# Side-chain chemistry at a nanobody interface with a DUF2442 protein

The site considered here poses a mixed chemical problem. Hydrophobic side chains on strands and a helix lie among loops bearing histidine, arginine and acidic residues, so a binder must cover nonpolar surface while accommodating nearby charges. The target is a DUF2442 domain-containing protein from Streptomyces, possibly a single domain of it, and the binder is a 112-residue nanobody.

Target sequence: MEHAPILVHRISPTGGRRVVIRIRGVDTVLGMAFSDADLIEFLRRIDIPDPDELVLGDSEVIAWQGGQPHQYEETGPA

Starting nanobody: EVQLVESGGGLVQAGGSLRLSCVASGISLKNSLLAWYRQPPGNERDWVATIFFKIILYADSVKGRFTVSRDNAKNTLYLQMNSLEPEDTATYYCWDELREIWGQGTLVTVSS

Computed backbone of the complex, before any changes:
Amino acid sequence: MEHAPILVHRISPTGGRRVVIRIRGVDTVLGMAFSDADLIEFLRRIDIPDPDELVLGDSEVIAWQGGQPHQYEETGPA
Amino acid sequence: EVQLVESGGGLVQAGGSLRLSCVASGISLKNSLLAWYRQPPGNERDWVATIFFKIILYADSVKGRFTVSRDNAKNTLYLQMNSLEPEDTATYYCWDELREIWGQGTLVTVSS
């Protein structure tokens, strides 16, 4: 997980998750995802093959940094 | 049973070229975060290059001379080394960062 190059940040207070690619300590922001479809599209735009298989198959190359995988809004009151 | 095996090292004259291979077994390199490192005699391992899908990064000392590529059908990582200098003399290792696996290394000696 610490080595995963695709980082999906915590769910923001207004919803959505920042998606970053980190290689050799250099972060490149891919965008703000509000769904798995958005995340898949970000990966497709940087020519990652079969991004739907990576995202939906919970590939080890993706680290979900907070919140549950595949969730993009906070669930109700704690 | 997961292994990375480098080959292609040898003795080459300065200005020459050499291609190294790293063949993986027990894992697929398709989705891996992969790197080449080298260890000059009596020194620490130094980073050479990293590849993740089509994203490729090189150390400044090898830019323009070395090229990394991957053949997913052969499950093999390559390092093409051109314009070799004596300072490139080292044992070269491939590294799978996600799985933290090193190959055994292949020795490259560049004579002046």
């Amino acid at each position: 997980m610490e080595h995963a190059p695709i980082l999906v940040h915590r769910i923001s207070p207004t919803g959505g998750r920042r998606v970053v690619i980190r290689i050799r300590g250099v972060d490149t922001v891919l965008g703000m995802a509000f769904s798995d479809a958005d995340l898949i599209e970000f990966l497709r735009r940087i020519d990652i093959p079969d991004p739907d298989e990576l995202v939906l198959g919970d590939s080890e190359v993706i680290a979900w940094q907070g919140g549950q995988p595949h969730q993009y809004e906070e669930t109700g009151p704690a | 049973e997961v292994q990375l095996v480098e080959s292609g090292g040898g003795l080459v004259q300065a200005g020459g070229s050499l291609r190294l291979s790293c063949v993986a077994s027990g894992i697929s390199l398709k989705n891996s975060l992969l790197a080449w490192y080298r260890q000059p005699p009596g020194n620490e391992r130094d980073w050479v290059a990293t590849i993740f899908f089509k994203i490729i990064l090189y150390a400044d000392s090898v830019k323009g001379r070395f090229t990394v590529s991957r053949d997913n059908a052969k499950n093999t990582l390559y390092l093409q080394m051109n314009s070799l200098e004596p300072e490139d003399t080292a044992t070269y290792y491939c590294w799978d960062e996600l799985r933290e696996i090193w190959g055994q290394g292949t020795l490259v000696t560049v004579s002046s």

Residues are numbered sequentially along each chain, not by an antibody convention. All structures and effects on binding are computed, so they are presumably sensible estimates but not measurements. Each mutant carries one replacement in the nanobody and is compared with the best design so far.

## 1. E97→I

In the starting design, E97 of CDR3 rests against the target's H3. With isoleucine there, the mutant is far inferior by the score, and E97 stays. No reliable pose emerges, so contacts cannot explain the result, though the position may need a polar group.

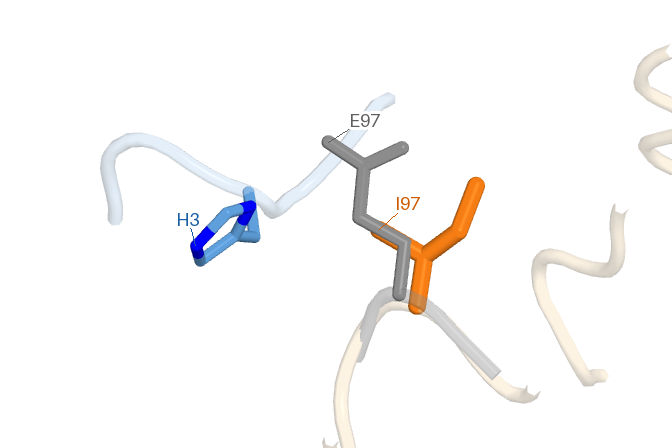
E97→I near target H3, with the old side chain gray, the new one orange and target residues blue. Each close-up shows one of several predicted models, with close polar atoms joined by dashes; the text counts only contacts that most of the models share.

## 2. E100→Q

E100, also in CDR3, lies against target H3 and forms a hydrogen bond with it. Substituting its neutral amide is predicted to boost binding, and Q100 is carried forward.

Glutamine keeps the packing without the hydrogen bond. The binder's K30 also loses its salt bridge to target D50, while E97 and L98 loosen from H3. These losses do not explain a gain, but shedding a negative charge may help against an acidic target.

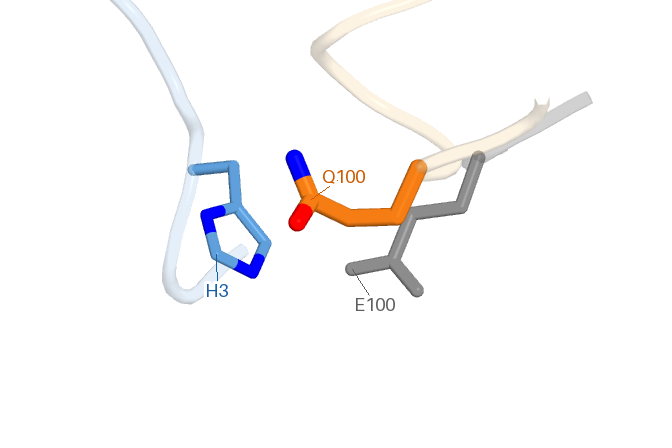
E100→Q beside target H3.

## 3. L98→G

The CDR3 residue L98 now leans on target E60. Removing its side chain leaves the score about level, and leucine is retained.

G98 forms a backbone-to-backbone hydrogen bond with H3, and the binder's E97 bonds to the backbone of target R24. Meanwhile F52 and L57 of the binder leave target I23. New polar contacts may offset the lost packing.

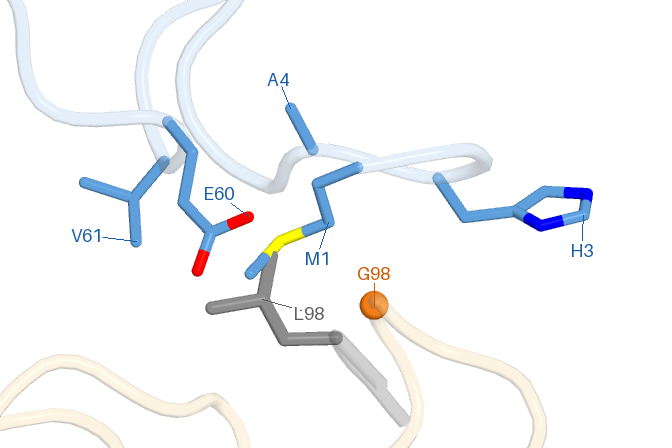
L98→G with target M1, H3, A4, E60 and V61.

## 4. L57→Y

L57 in CDR2 contacts the target's I23 and R24. The modelled interface is essentially unchanged by tyrosine, which is not adopted. Y57 holds I23 but not R24, and the binder's L98 reaches target A4. A single ring apparently covers I23 about as well as leucine does.

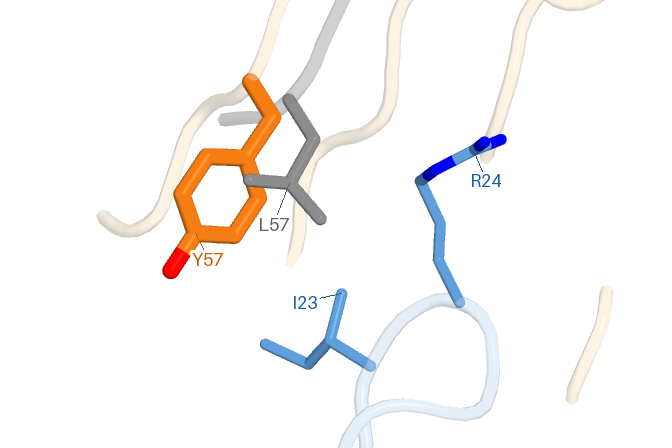
L57→Y with target I23 and R24.

## 5. E97→Q

In the best design so far, CDR3's E97 only grazes target H3. The modelled interface improves with glutamine, and Q97 joins Q100.

The new residue forms a hydrogen bond to the H3 backbone, and neighbouring L98 gains contact with target V61. An amide can donate a hydrogen bond, unlike a carboxylate or the isoleucine tried earlier, which may be why it suits this position.

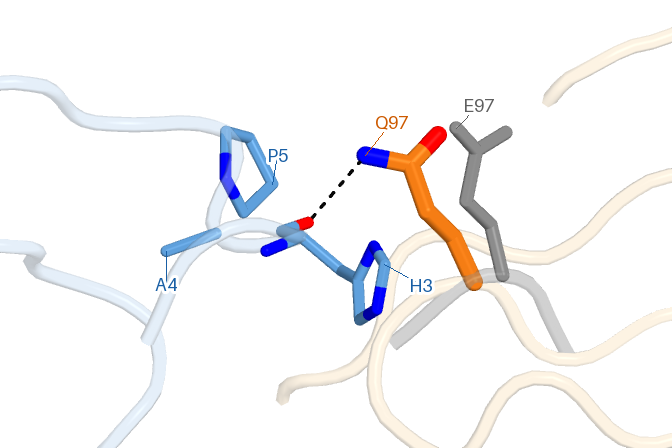
E97→Q with target H3, A4 and P5.

## 6. F53→M

The ring of F53, in CDR2, covers target I48, P49 and the helical L54. Methionine is predicted to diminish binding, so F53 remains. M53 touches the same residues, although the binder's L98 loses target V61. A flexible chain probably fills this nonpolar patch less well than a rigid ring.

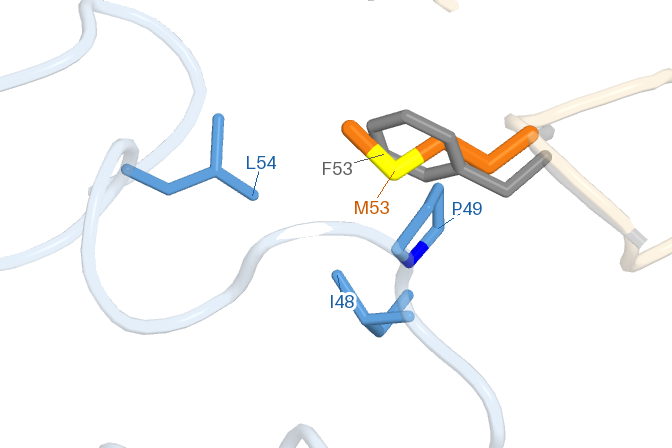
F53→M against target I48, P49 and L54.

## 7. L98→F

With Q97 in place, CDR3's L98 contacts target A4, E60 and V61. The modelled interface deteriorates sharply with phenylalanine, and the replacement is dropped.

F98 lies on target P5 instead, and the pose shifts. The binder gains contacts with R24, I23 and I46, but Q97 loses its hydrogen bond and F53 leaves target L54. The ring seems too bulky for the space that leucine occupies.

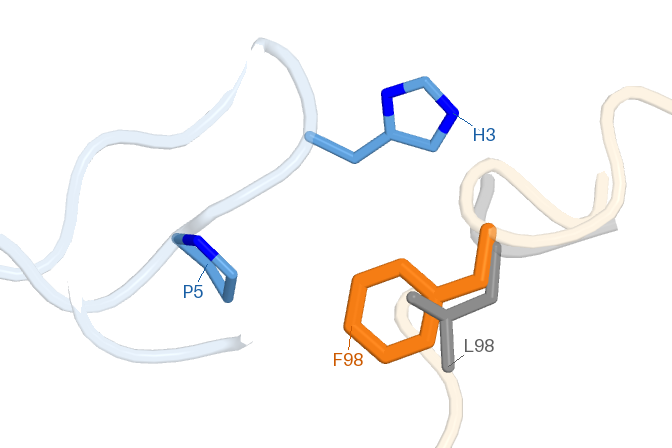
L98→F with target H3 and P5, the old binder laid onto the new pose.

## 8. L33→A

L33 in CDR1 sits on the target's P5. The alanine mutant is much inferior by the score and is set aside.

A33 still touches P5, but the binder's F52 loses target V61, while new contacts appear with R22, I23 and D47. Leucine's bulk may hold the surrounding interface in position, which a methyl group cannot do.

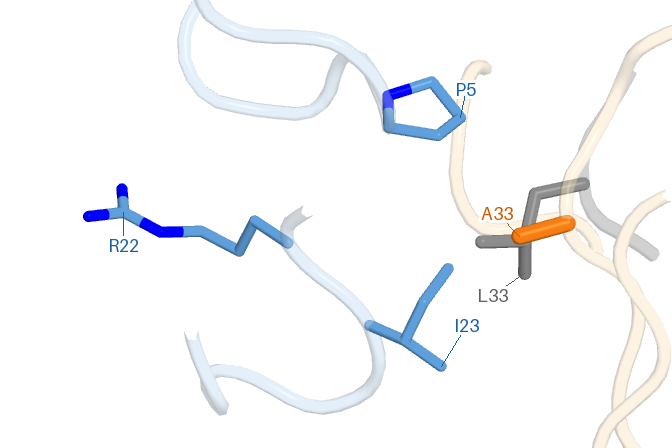
L33→A with target P5, R22 and I23.

## 9. K54→Y

The binder's K54, in CDR2, merely brushes target D47. Tyrosine makes little difference to predicted binding, and lysine is kept. Y54 lies against D47 and P49, and the binder's F52 reaches target I48. The extra contact brings no clear benefit, suggesting a tolerant position at the rim.

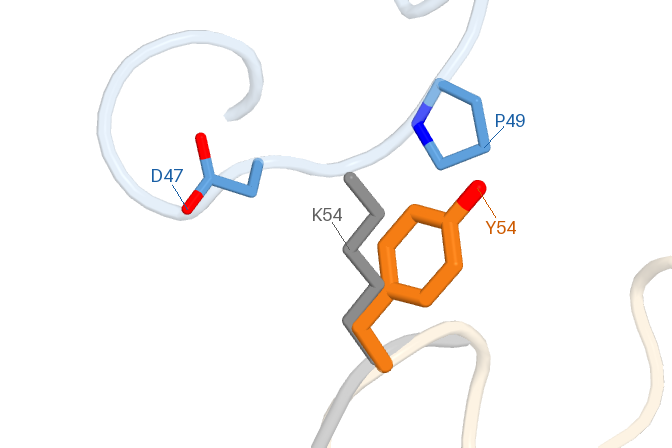
K54→Y beside target D47 and P49.

## 10. I55→V

I55 of CDR2 makes only marginal contact with target I21. Shortening it to valine is predicted to diminish binding, so isoleucine stays.

V55 and the binder's L33 now touch target I23, and K54 meets target D47, while F52 loses V61. These exchanges give no clear explanation, although the larger hydrophobic residue may better support neighbouring side chains.

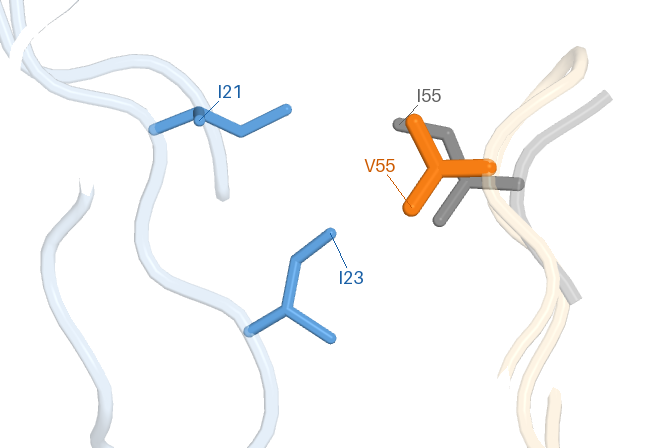
I55→V with target I21 and I23.

## 11. Q100→E

Q100 in CDR3 rests on target H3, and this replacement restores the starting residue. The mutant is inferior by the score, and Q100 is kept.

Glutamate regains its hydrogen bond to H3. The amide has now been preferred with either E97 or Q97 nearby, which suggests that the charge costs more than the bond returns.

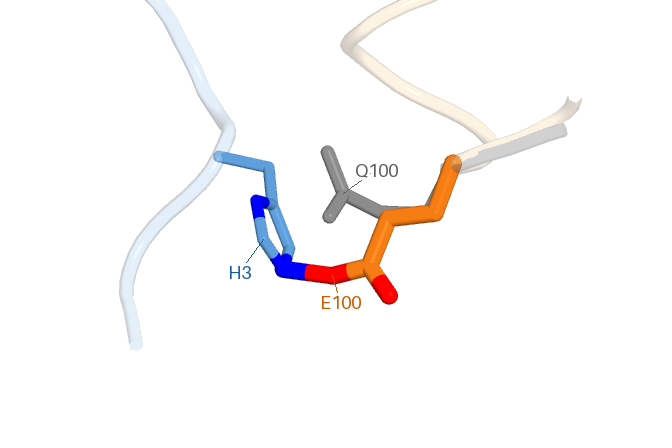
Q100→E beside target H3.

## 12. I55→K

Here CDR2's I55, at the edge of target I21, becomes a long, charged residue. The modelled interface deteriorates severely, and I55 remains.

K55 finds no stable contact with the target. Together with the valine result, this suggests that the position needs nonpolar bulk despite its light direct contact.

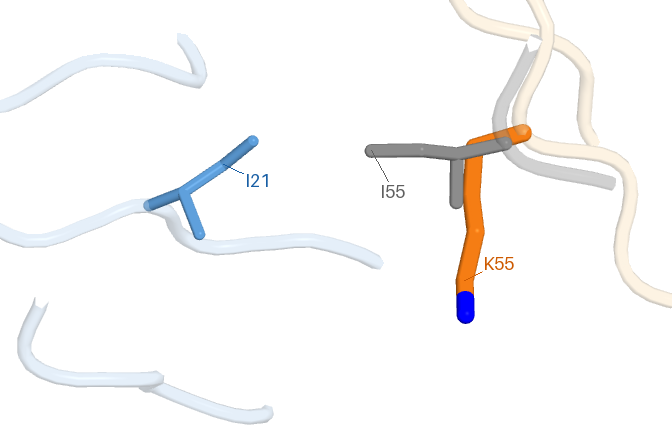
I55→K near target I21.

## 13. L57→W

In the best design so far, CDR2's L57 lies on target I23. Tryptophan is predicted to diminish binding greatly and is not kept.

W57 still touches I23, but the binder's F52 loses that residue as T50 gains it, and L98 leaves target V61. Since tyrosine was tolerated, the likely difficulty is the size of the fused rings.

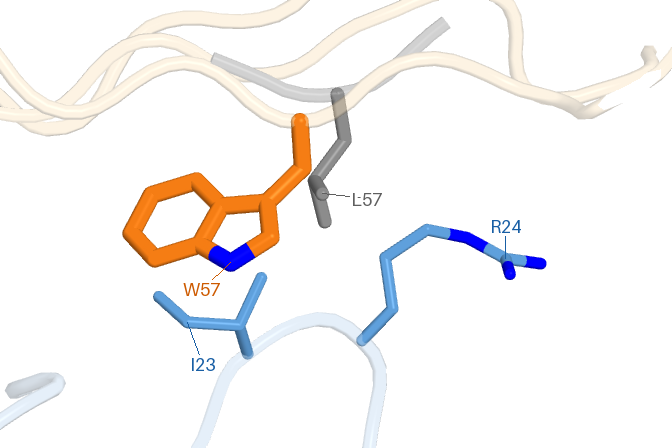
L57→W with target I23 and R24.

## 14. Q97→H

Q97 of CDR3 is hydrogen-bonded to the backbone of target H3. Histidine is neither superior nor inferior by the score to any clear degree, so glutamine stays.

H97 rests against H3 without that bond, and the binder's L33 and I55 take over from F52 on target I23. The particular hydrogen bond thus seems dispensable, and a polar, largely uncharged side chain may suffice.

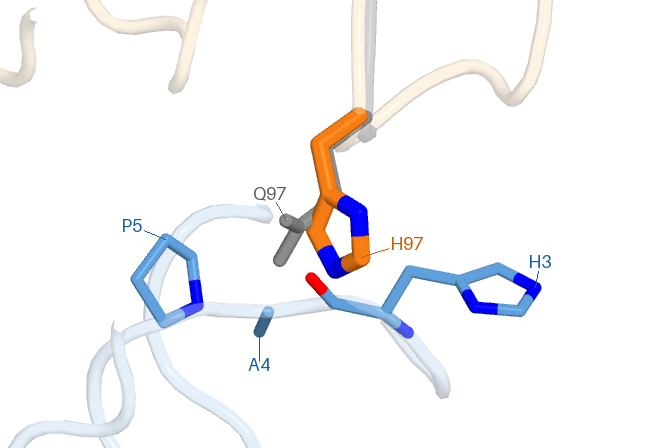
Q97→H with target H3, A4 and P5.

## 15. L98→G

Glycine returns to CDR3, now beside Q97, where L98 contacts target A4, E60 and V61. This time the modelled interface deteriorates, and leucine is retained.

G98 only skims H3 and A4, without the earlier backbone hydrogen bond. Q97 bonds to the backbone of target R22 and R24, while F52 and L57 leave I23. Leucine has more contacts in this background, so removing it plausibly costs more.

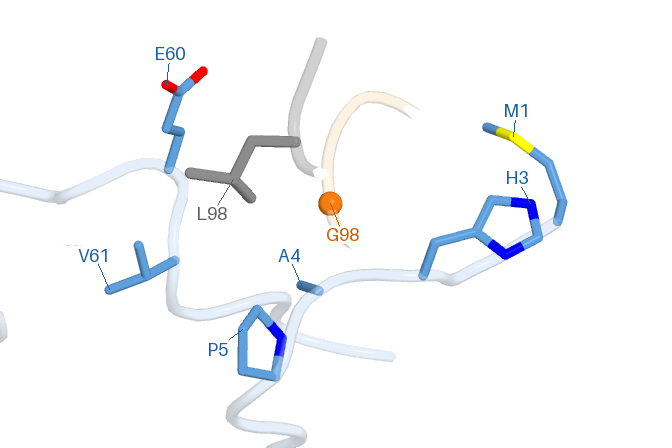
L98→G with target M1, H3, A4, P5, E60 and V61.

## 16. L33→V

CDR1's L33, which rests on target P5, is shortened to valine. The mutant is inferior by the score and is discarded.

V33 keeps P5, but the binder's F52 and L98 lose target V61, and I55 replaces L57 on I23. The penalty is smaller than with alanine, consistent with a need for leucine's full volume.

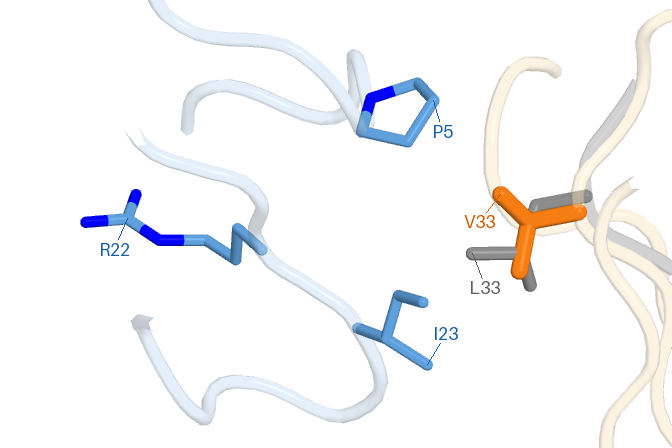
L33→V with target P5, R22 and I23.

## 17. F52→G

F52 in CDR2 spans the target's P5, I6, I21, I23 and V61. Predicted binding falls steeply with glycine, so F52 stays.

No dependable pose is obtained, and new contacts cannot be assigned. The replacement probably empties the hydrophobic centre of the interface, and may also loosen the loop.

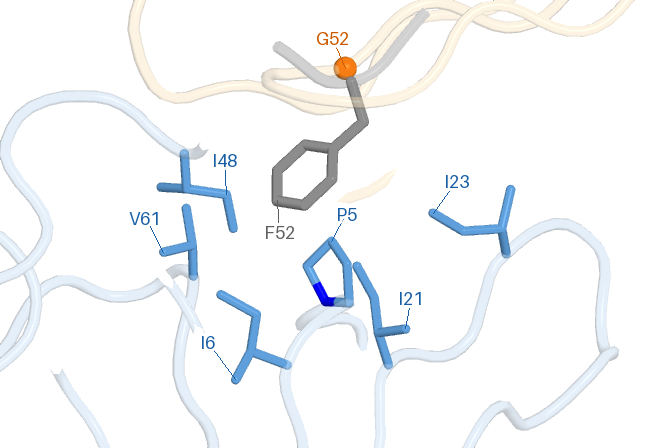
F52→G with target P5, I6, I21, I23, I48 and V61, the mutant laid onto the earlier design's pose.

## 18. R99→L

R99 in CDR3 forms a salt bridge with target E60. The modelled interface deteriorates with leucine, and arginine is kept. L99 has no persistent target contact, presumably because it lacks both the reach and the charge to pair with the carboxylate.

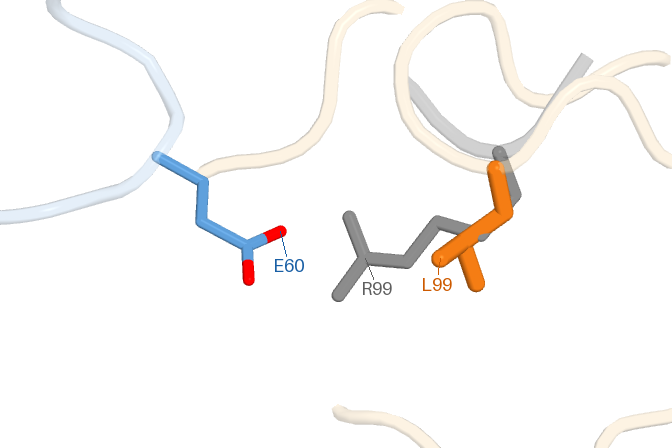
R99→L near target E60.

## 19. S32→Q

S32 in CDR1 has no lasting contact with the target. The glutamine mutant is superior by the score and becomes the best design so far.

Q32 just reaches target E60 and V61. The binder's N31 now meets target L54 and L98 meets H3, while F52 and L98 give up V61. With so little direct contact, the benefit may come from a resettling of CDR1.

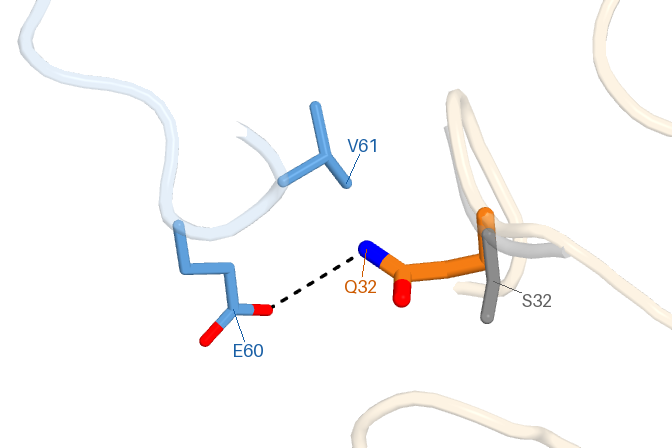
S32→Q with target E60 and V61.

## The resulting design

The best design overall carries S32→Q/E97→Q/E100→Q. It is far superior to the starting nanobody by the score, and its interface is predicted with confidence.

Final sequence: EVQLVESGGGLVQAGGSLRLSCVASGISLKNQLLAWYRQPPGNERDWVATIFFKIILYADSVKGRFTVSRDNAKNTLYLQMNSLEPEDTATYYCWDQLRQIWGQGTLVTVSS

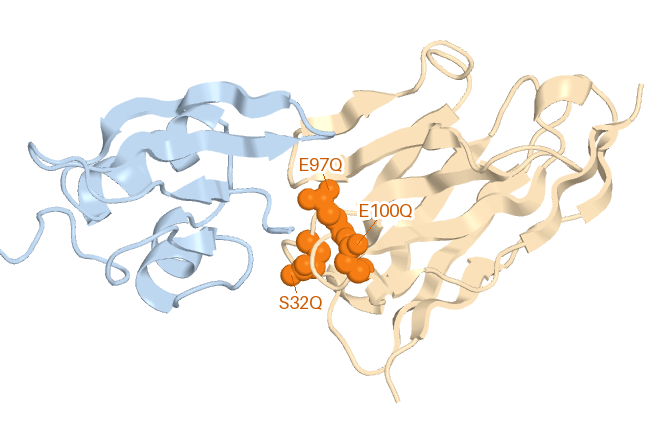
The final complex, with the target pale blue, the binder pale orange and side chains that differ from the start as orange spheres.

## What the target asks of a binder

The predictions favor a closely fitted hydrophobic centre. The binder's F52 covers target P5, I6, I21 and I23, and its F53 covers I48, P49 and L54, where a ring does better than methionine. Around these, the preferred residues are leucine at 33 against P5, isoleucine at 55, leucine or tyrosine at 57 against I23, and leucine at 98 against H3, A4 and E60. Framework W47 contacts target R24 but was not varied.

At the polar edge, the predictions favor glutamine or histidine at binder position 97 and glutamine at 100, both beside target H3. Arginine at 99 pairs with E60, glutamine is preferred to serine at 32, and position 54 accepts lysine or tyrosine.

The computed results argue against glutamate at 97 or 100, isoleucine at 97, lysine at 55 and leucine at 99. They also disfavor smaller side chains at 33, 52, 55 and, with Q97 present, 98, as well as oversized rings such as W57 and F98.